Interviewer: The target is the M10 family metallopeptidase C-terminal domain-containing protein from Proteus mirabilis.

Target sequence: AGEGDDEIYLGTGTHHVTGGQGNDTFKFFCYDGIESNSSIYDFEKKSDKLIILNRDYKEIDVLKLKPVDKLSGNKNEISLNHDNQANKTIIEISTSHNNNKSHIHIETVGIFNYDDLFAV

Starting binder sequence: DEEEERLEEIIRGFRKEIAKAKDEREVVFILIRQVDEIAEARGEPVSIAFVKRKNGVRIKLEIGKRTIEYIVKAPFSKEVAEYLANKVMERLKQ

Modelled complex:
């Protein structure tokens, strides 16, 4: 395969993904009522990134979400937790628009911080 | 009968949105959102992923107990995206 960047778009449902080599972008849709649960097995910091797309398929600035330890049911929150025993990073995002909530759950194999994942 | 008419309305609206899409990325977004709406209306589980590589495009959709997968080995363009979207929608009518 060439060195072109892969773009992986993830909608509703449960996904088990590998991006392979190269600079891969994992794009998660976040429109009203979506619920998704994705496991990424080969995320590579400095190469790959996660992008959250709103209902107009534009990037959400995750720095404007309220960071919390655990989602509270309030709108526009993000949490990032490490499970060191399972060697996983767990990201959960909730957003809302017109009282319709969206919930995105992302797990990566490996321990990563915000700067590793979102390339902000 | 009412389900058939509703599906025809959804497909008609879908085709109008696709005709207005500016590029292949908008076509993919419109398709994914539409598939999610159809699955919700049917009460079926759904999982949809789309992968764009340098010289190929793959879409994989799981809905209910069905798996729909298409691969096109051509440069990604609006025409290719429309082709894939129409193939997916035709399978969903069944």
């Amino acid at each position: 395969a060439g060195e072109g960047d892969d773009e992986i778009y993830l909608g509703t449902g449960t996904h088990h993904v590998t991006g392979g080599q190269g600079n891969d972008t994992f794009k998660f849709f976040c429109y009203d009522g979506i619920e998704s649960n994705s496991s990424i097995y080969d995320f590579e910091k400095k190469s790959d990134k996660l992008i959250i797309l709103n209902r107009d398929y534009k990037e959400i600035d995750v720095l404007k979400l309220k960071p919390v330890d655990k989602l509270s049911g309030n709108k526009n929150e993000i949490s990032l937790n490490h499970d060191n025993q399972a060697n996983k990073t767990i990201i959960e995002i909730s957003t809302s628009h017109n009282n319709n909530k969206s919930h995105i759950h992302i797990e990566t194999v490996g321990i990563f911080n915000y700067d590793d994942l979102f390339a902000v | 009968d009412e389900e058939e008419e509703r599906l025809e309305e959804i497909i008609r609206g879908f085709r109008k949105e696709i005709a207005k899409a500016k590029d292949e990325r908008e076509v993919v977004f419109i398709l994914i959102r539409q598939v999610d709406e159809i699955a919700e209306a049917r009460g079926e589980p759904v999982s949809i992923a789309f992968v764009k590589r340098k010289n190929g495009v793959r879409i994989k959709l799981e809905i209910g107990k069905r798996t729909i997968e298409y691969i096109v080995k051509a440069p990604f363009s609006k025409e290719v995206a429309e082709y894939l979207a129409n193939k997916v929608m035709e399978r969903l009518k069944q």

Designer: All structures and binding outcomes here are computed predictions, not measurements.

Interviewer: What does F29→M do in the binder's second helix?

Designer: It comes out ahead in the prediction and becomes the parent sequence, the one to beat. Phenylalanine rests against the target's F29, R55 and Y57; methionine keeps F29 and Y57 but trades R55 for Y9. A flexible chain may fit among these rings more easily. Nearby, binder R25 gains a salt bridge to target E7, and binder R33 a hydrogen bond to target R55's backbone.

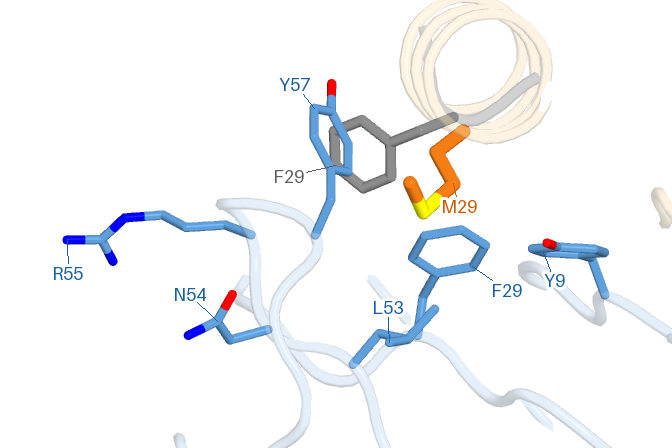
Binder F29→M near target Y9, F29, R55 and Y57, with the old side chain gray, the new one orange and the target blue. Dashes in these pictures mark polar contacts in a single prediction; only those that persist from model to model count as bonds in the text.

Interviewer: And K52→L, in the binder's first strand?

Designer: Predicted binding is weaker, so lysine stays. The backbone still pairs with target E7, but the side chain moves from E7 to Y9, and binder I48 loses its backbone bond to target T12. A positive charge probably suits this acidic stretch better.

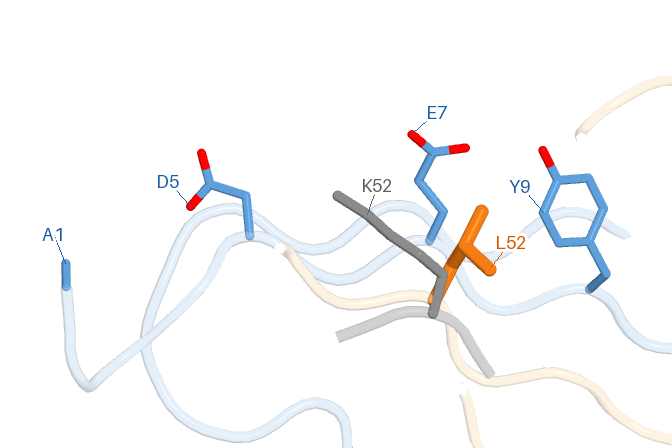
Binder K52→L beside target D5, E7 and Y9.

Interviewer: What about I30→V, in the second helix?

Designer: That replacement is expected to enhance affinity, and it joins the parent sequence. Both side chains lean on target Y57, so the contacts don't explain the gain.

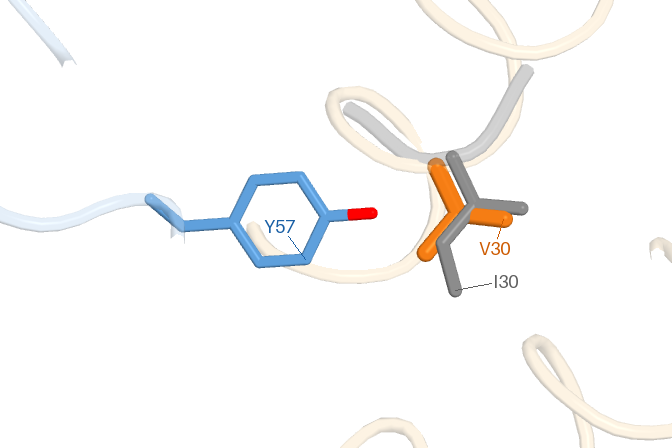
Binder I30→V next to target Y57.

Interviewer: How does K52→L fare with V30 in place?

Designer: It comes out far behind in the prediction and is dropped. Leucine keeps the backbone pairing and touches both E7 and Y9 on the target, yet binder D36 loses its hydrogen bond to target T12, and binder I48 its packing against target G11. The extra hydrophobic contact seems a poor trade for lysine.

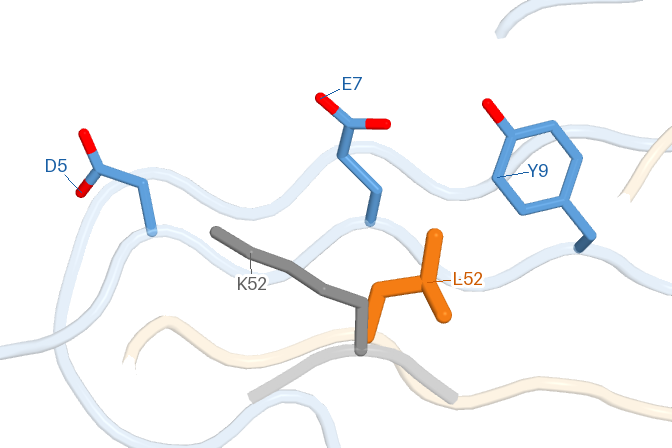
Binder K52→L with target D5, E7 and Y9.

Interviewer: What happens with E40→Q, farther along the second helix?

Designer: Predicted binding is essentially unchanged, so the parent sequence stands. Glutamate has no lasting contact with the target, while glutamine hydrogen-bonds to the backbone of target G33, apparently to little effect.

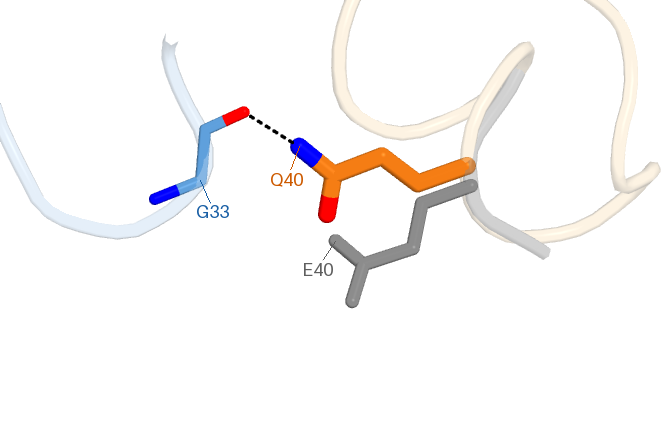
Binder E40→Q near target G33.

Interviewer: Suppose a candidate combines D36→T and E37→D in that helix with I48→V in the strand?

Designer: It is expected to be a weaker binder and isn't kept. Binder D36's hydrogen bond to target T12 gives way to a faint touch of T12 and I34, and position 37 engages nothing either way. Valine retains isoleucine's contacts with target G11 but loses the backbone bond to T12. Those lost bonds may matter, though no single replacement can be blamed.

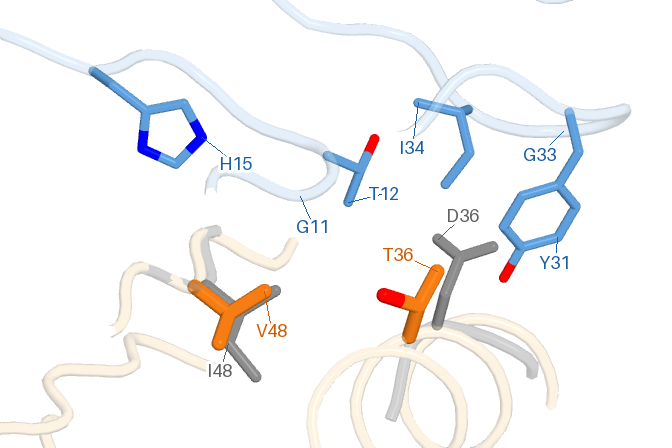
Binder I48→V and D36→T around target G11, T12, Y31 and I34.

Interviewer: And R25→K and R33→H in the second helix, together with K52→L?

Designer: The set is predicted to diminish binding sharply, and is discarded. Binder K25 contacts target Y57 in place of arginine's salt bridge to E7. Binder R33 packs against target Y31 and Y57 and hydrogen-bonds to Y57 and the R55 backbone, whereas the shorter histidine only grazes R55. Leucine again shifts from target E7 to Y9. Since K52→L is unfavorable alone, the cost of losing the arginines is unclear.

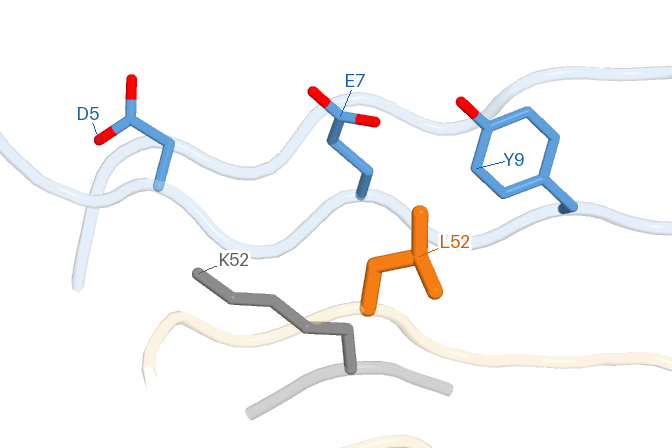
Binder K52→L alongside target D5, E7 and Y9.

Interviewer: What do D36→T, E37→D and E40→Q do together?

Designer: Predicted binding is stronger, and all three enter the parent sequence. Binder D37 forms a salt bridge with target R55, which the longer glutamate doesn't make. Binder T36 gives up the hydrogen bond to target T12 and brushes Y31, G33 and I34, while the previously idle position 40 skims target D32 and G33. The salt bridge is a plausible contributor, but the earlier candidate with D37 lacks it, so credit belongs to the combination.

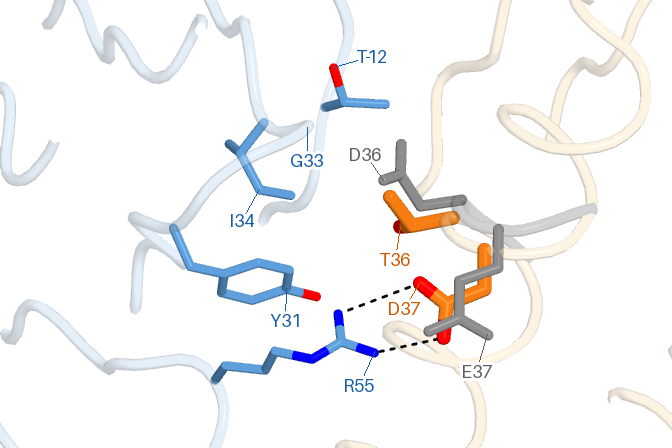
Binder D36→T and E37→D near target T12, Y31, I34 and R55.

Interviewer: How about E17→I in the first helix, with S47→V and F50→Y in the strand?

Designer: This candidate falls far behind in the prediction and is set aside. Position 17 stays clear of the target. Serine 47 only skirts target T12 through H15, while valine settles against L10 and H15. Binder F50 pairs with target Y9's backbone and packs against that residue, but tyrosine pairs with E7 instead. The binder shifts, and its M29 leaves target F29, suggesting that the strand's original alignment matters.

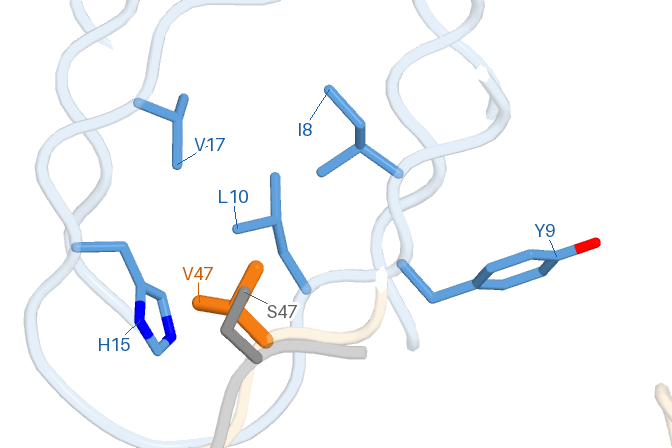
Binder S47→V near target L10 and H15, with the old binder laid onto the new pose.

Interviewer: What does I48→R do in the same strand?

Designer: It is expected to reduce affinity greatly, so isoleucine remains. Binder I48 lies against target G11 and makes backbone hydrogen bonds with G11 and T12. With arginine, no reliable binding arrangement emerges, so its contacts can't be read. A long, charged chain may not fit where the strands lie so close.

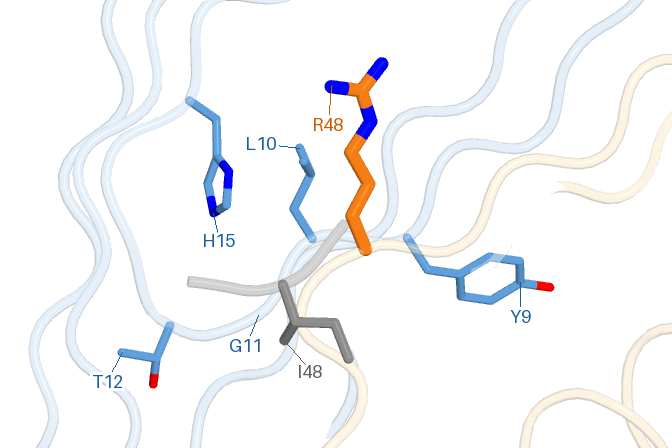
Binder I48→R near target G11, T12 and H15.

Interviewer: And I32→T, in the second helix?

Designer: Predicted binding is much weaker, and the parent sequence is retained. Threonine touches target F29, as isoleucine does, but binder M29 loses target Y9 and binder R33 loses its bond to target R55's backbone. A smaller, polar residue probably supports this aromatic patch less well.

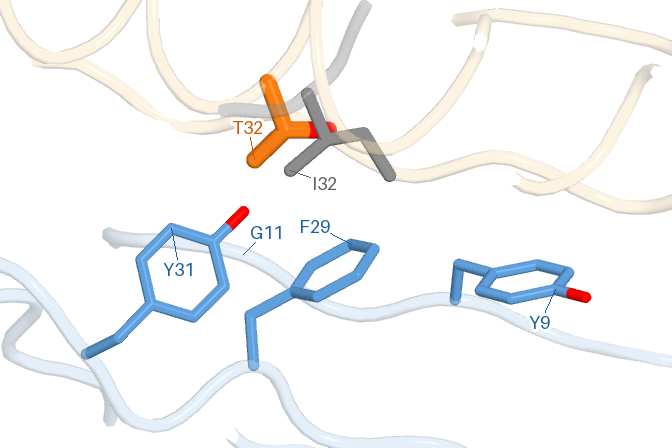
Binder I32→T among target Y9, F29 and Y31.

Interviewer: What if the binder takes M29→I?

Designer: That is predicted to diminish binding, so methionine stays. Isoleucine keeps the contacts with target Y9, F29 and Y57, and even adds L53. Since methionine also outdoes phenylalanine here, an unbranched, adaptable shape may count for more than added contact.

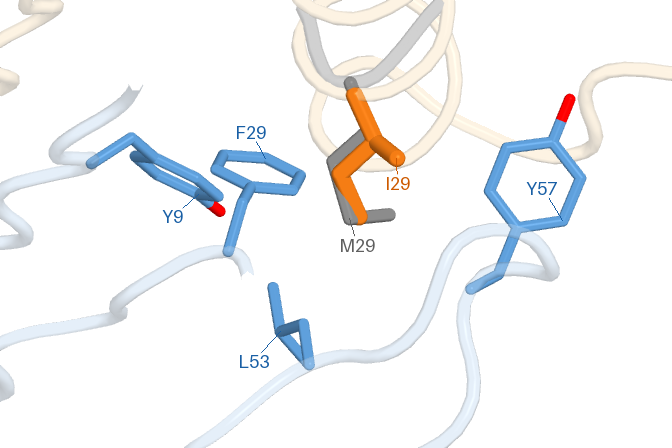
Binder M29→I amid target Y9, F29, L53 and Y57.

Interviewer: How do I32→T and R33→L fare with V46→L in the strand?

Designer: The candidate is expected to be a far weaker binder and goes no further. Binder T32 now hardly reaches target F29, and L46 loosens valine's contact with target T12. Leucine 33 packs against target Y31 and R55, but cannot reproduce arginine's salt bridge to D56 or hydrogen bonds to R55 and Y57. I32→T alone already carries a large predicted cost, so the others' share is uncertain.

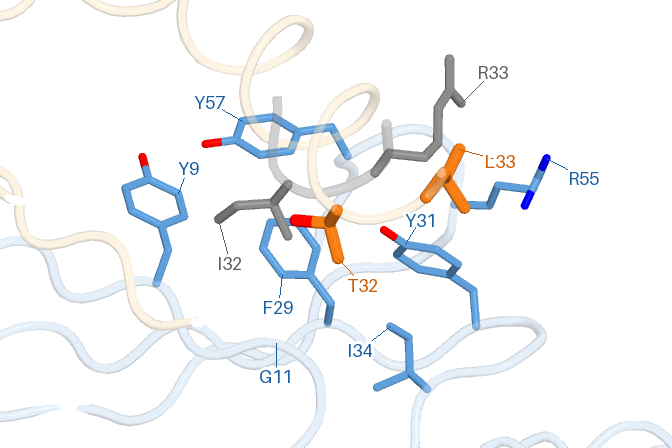
Binder R33→L and I32→T near target F29, Y31, R55 and Y57.

Interviewer: What about V46→S by itself?

Designer: The prediction is about level, and valine is kept. Its packing against target T12 becomes serine's glancing contact with T12 and G13, so that packing seems dispensable.

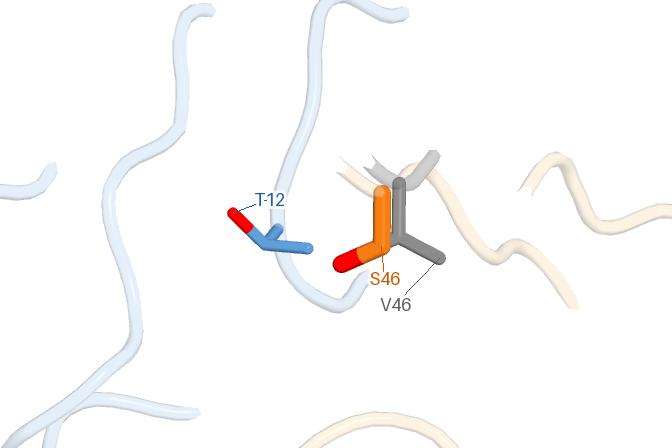
Binder V46→S beside target T12.

Interviewer: And K52→Y, farther along the strand?

Designer: It comes out behind in the prediction and isn't adopted. In this parent sequence, lysine packs against target E7 and hydrogen-bonds to the backbone of D5. Tyrosine preserves only the backbone pairing with E7. As with leucine, a neutral side chain seems less suited to these acidic neighbors.

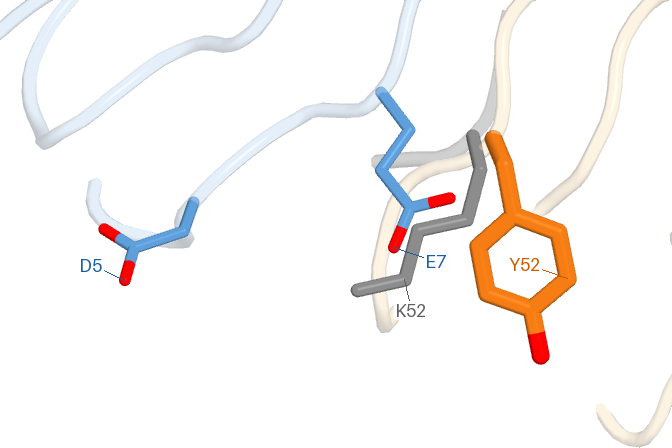
Binder K52→Y facing target D5 and E7.

Interviewer: What happens with R33→M, plus R53→M in the strand and K54→I in the following loop?

Designer: Together they are expected to reduce affinity substantially, and none is carried forward. Binder M33 packs against target Y31, R55 and Y57 but lacks arginine's hydrogen bonds and salt bridge to D56. Binder M53 forfeits the salt bridge to target D6. Position 54 goes from grazing target E3 and D6 to resting on G4. Removing positive charges near acidic residues is a likely cause, though their separate effects are unknown.

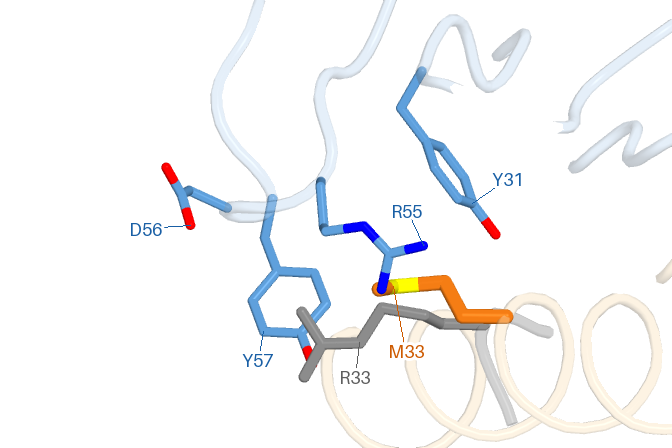
Binder R33→M near target Y31, R55, D56 and Y57.

Interviewer: How does I48→V do alone?

Designer: Predicted binding is much the same, so the parent sequence stands. Valine preserves the packing against target G11 and the backbone bonds to G11 and T12. Unlike arginine, a compact hydrophobic residue appears acceptable, which cautions against blaming valine for the earlier combination's result.

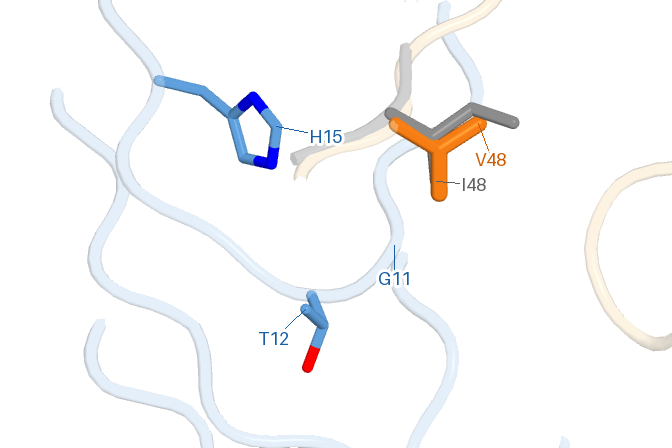
Binder I48→V with target G11, T12 and H15.

Interviewer: Which design is best overall?

Designer: The one carrying F29→M, I30→V, D36→T, E37→D and E40→Q. Its predicted binding is far stronger than the starting design's, with a confidently modelled interface.

Final binder sequence: DEEEERLEEIIRGFRKEIAKAKDEREVVMVLIRQVTDIAQARGEPVSIAFVKRKNGVRIKLEIGKRTIEYIVKAPFSKEVAEYLANKVMERLKQ

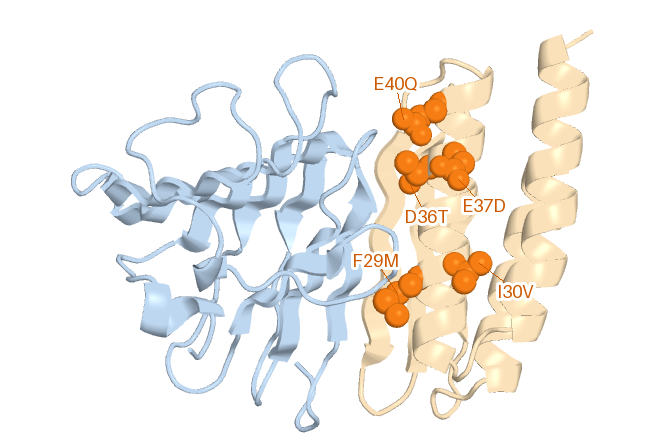
The whole final complex, with the target pale blue, the binder pale orange and side chains that differ from the start as orange spheres.

Interviewer: What does this target want from a binder?

Designer: The predictions favor a strand that pairs backbone to backbone with target E7, Y9, G11 and T12. Along it, they favor isoleucine or valine at binder position 48, with F50 against target Y9 and V51 against I8. Positive side chains suit the acidic end, with binder K52 by target D5 and E7, and binder R53 by D6. Position 46 tolerates serine.

On the helix, they favor hydrophobic residues against the target's Y9, F29 and Y57: flexible methionine at binder position 29, valine at 30 and isoleucine at 32. Around these, binder R25, R33 and D37 form salt bridges with target E7, D56 and R55 respectively, although none is tested by a lone replacement.

The predictions argue against arginine at binder position 48, threonine at 32, isoleucine or phenylalanine at 29, and leucine or tyrosine at 52, and against combinations that shift the strand pairing or strip away the interface arginines.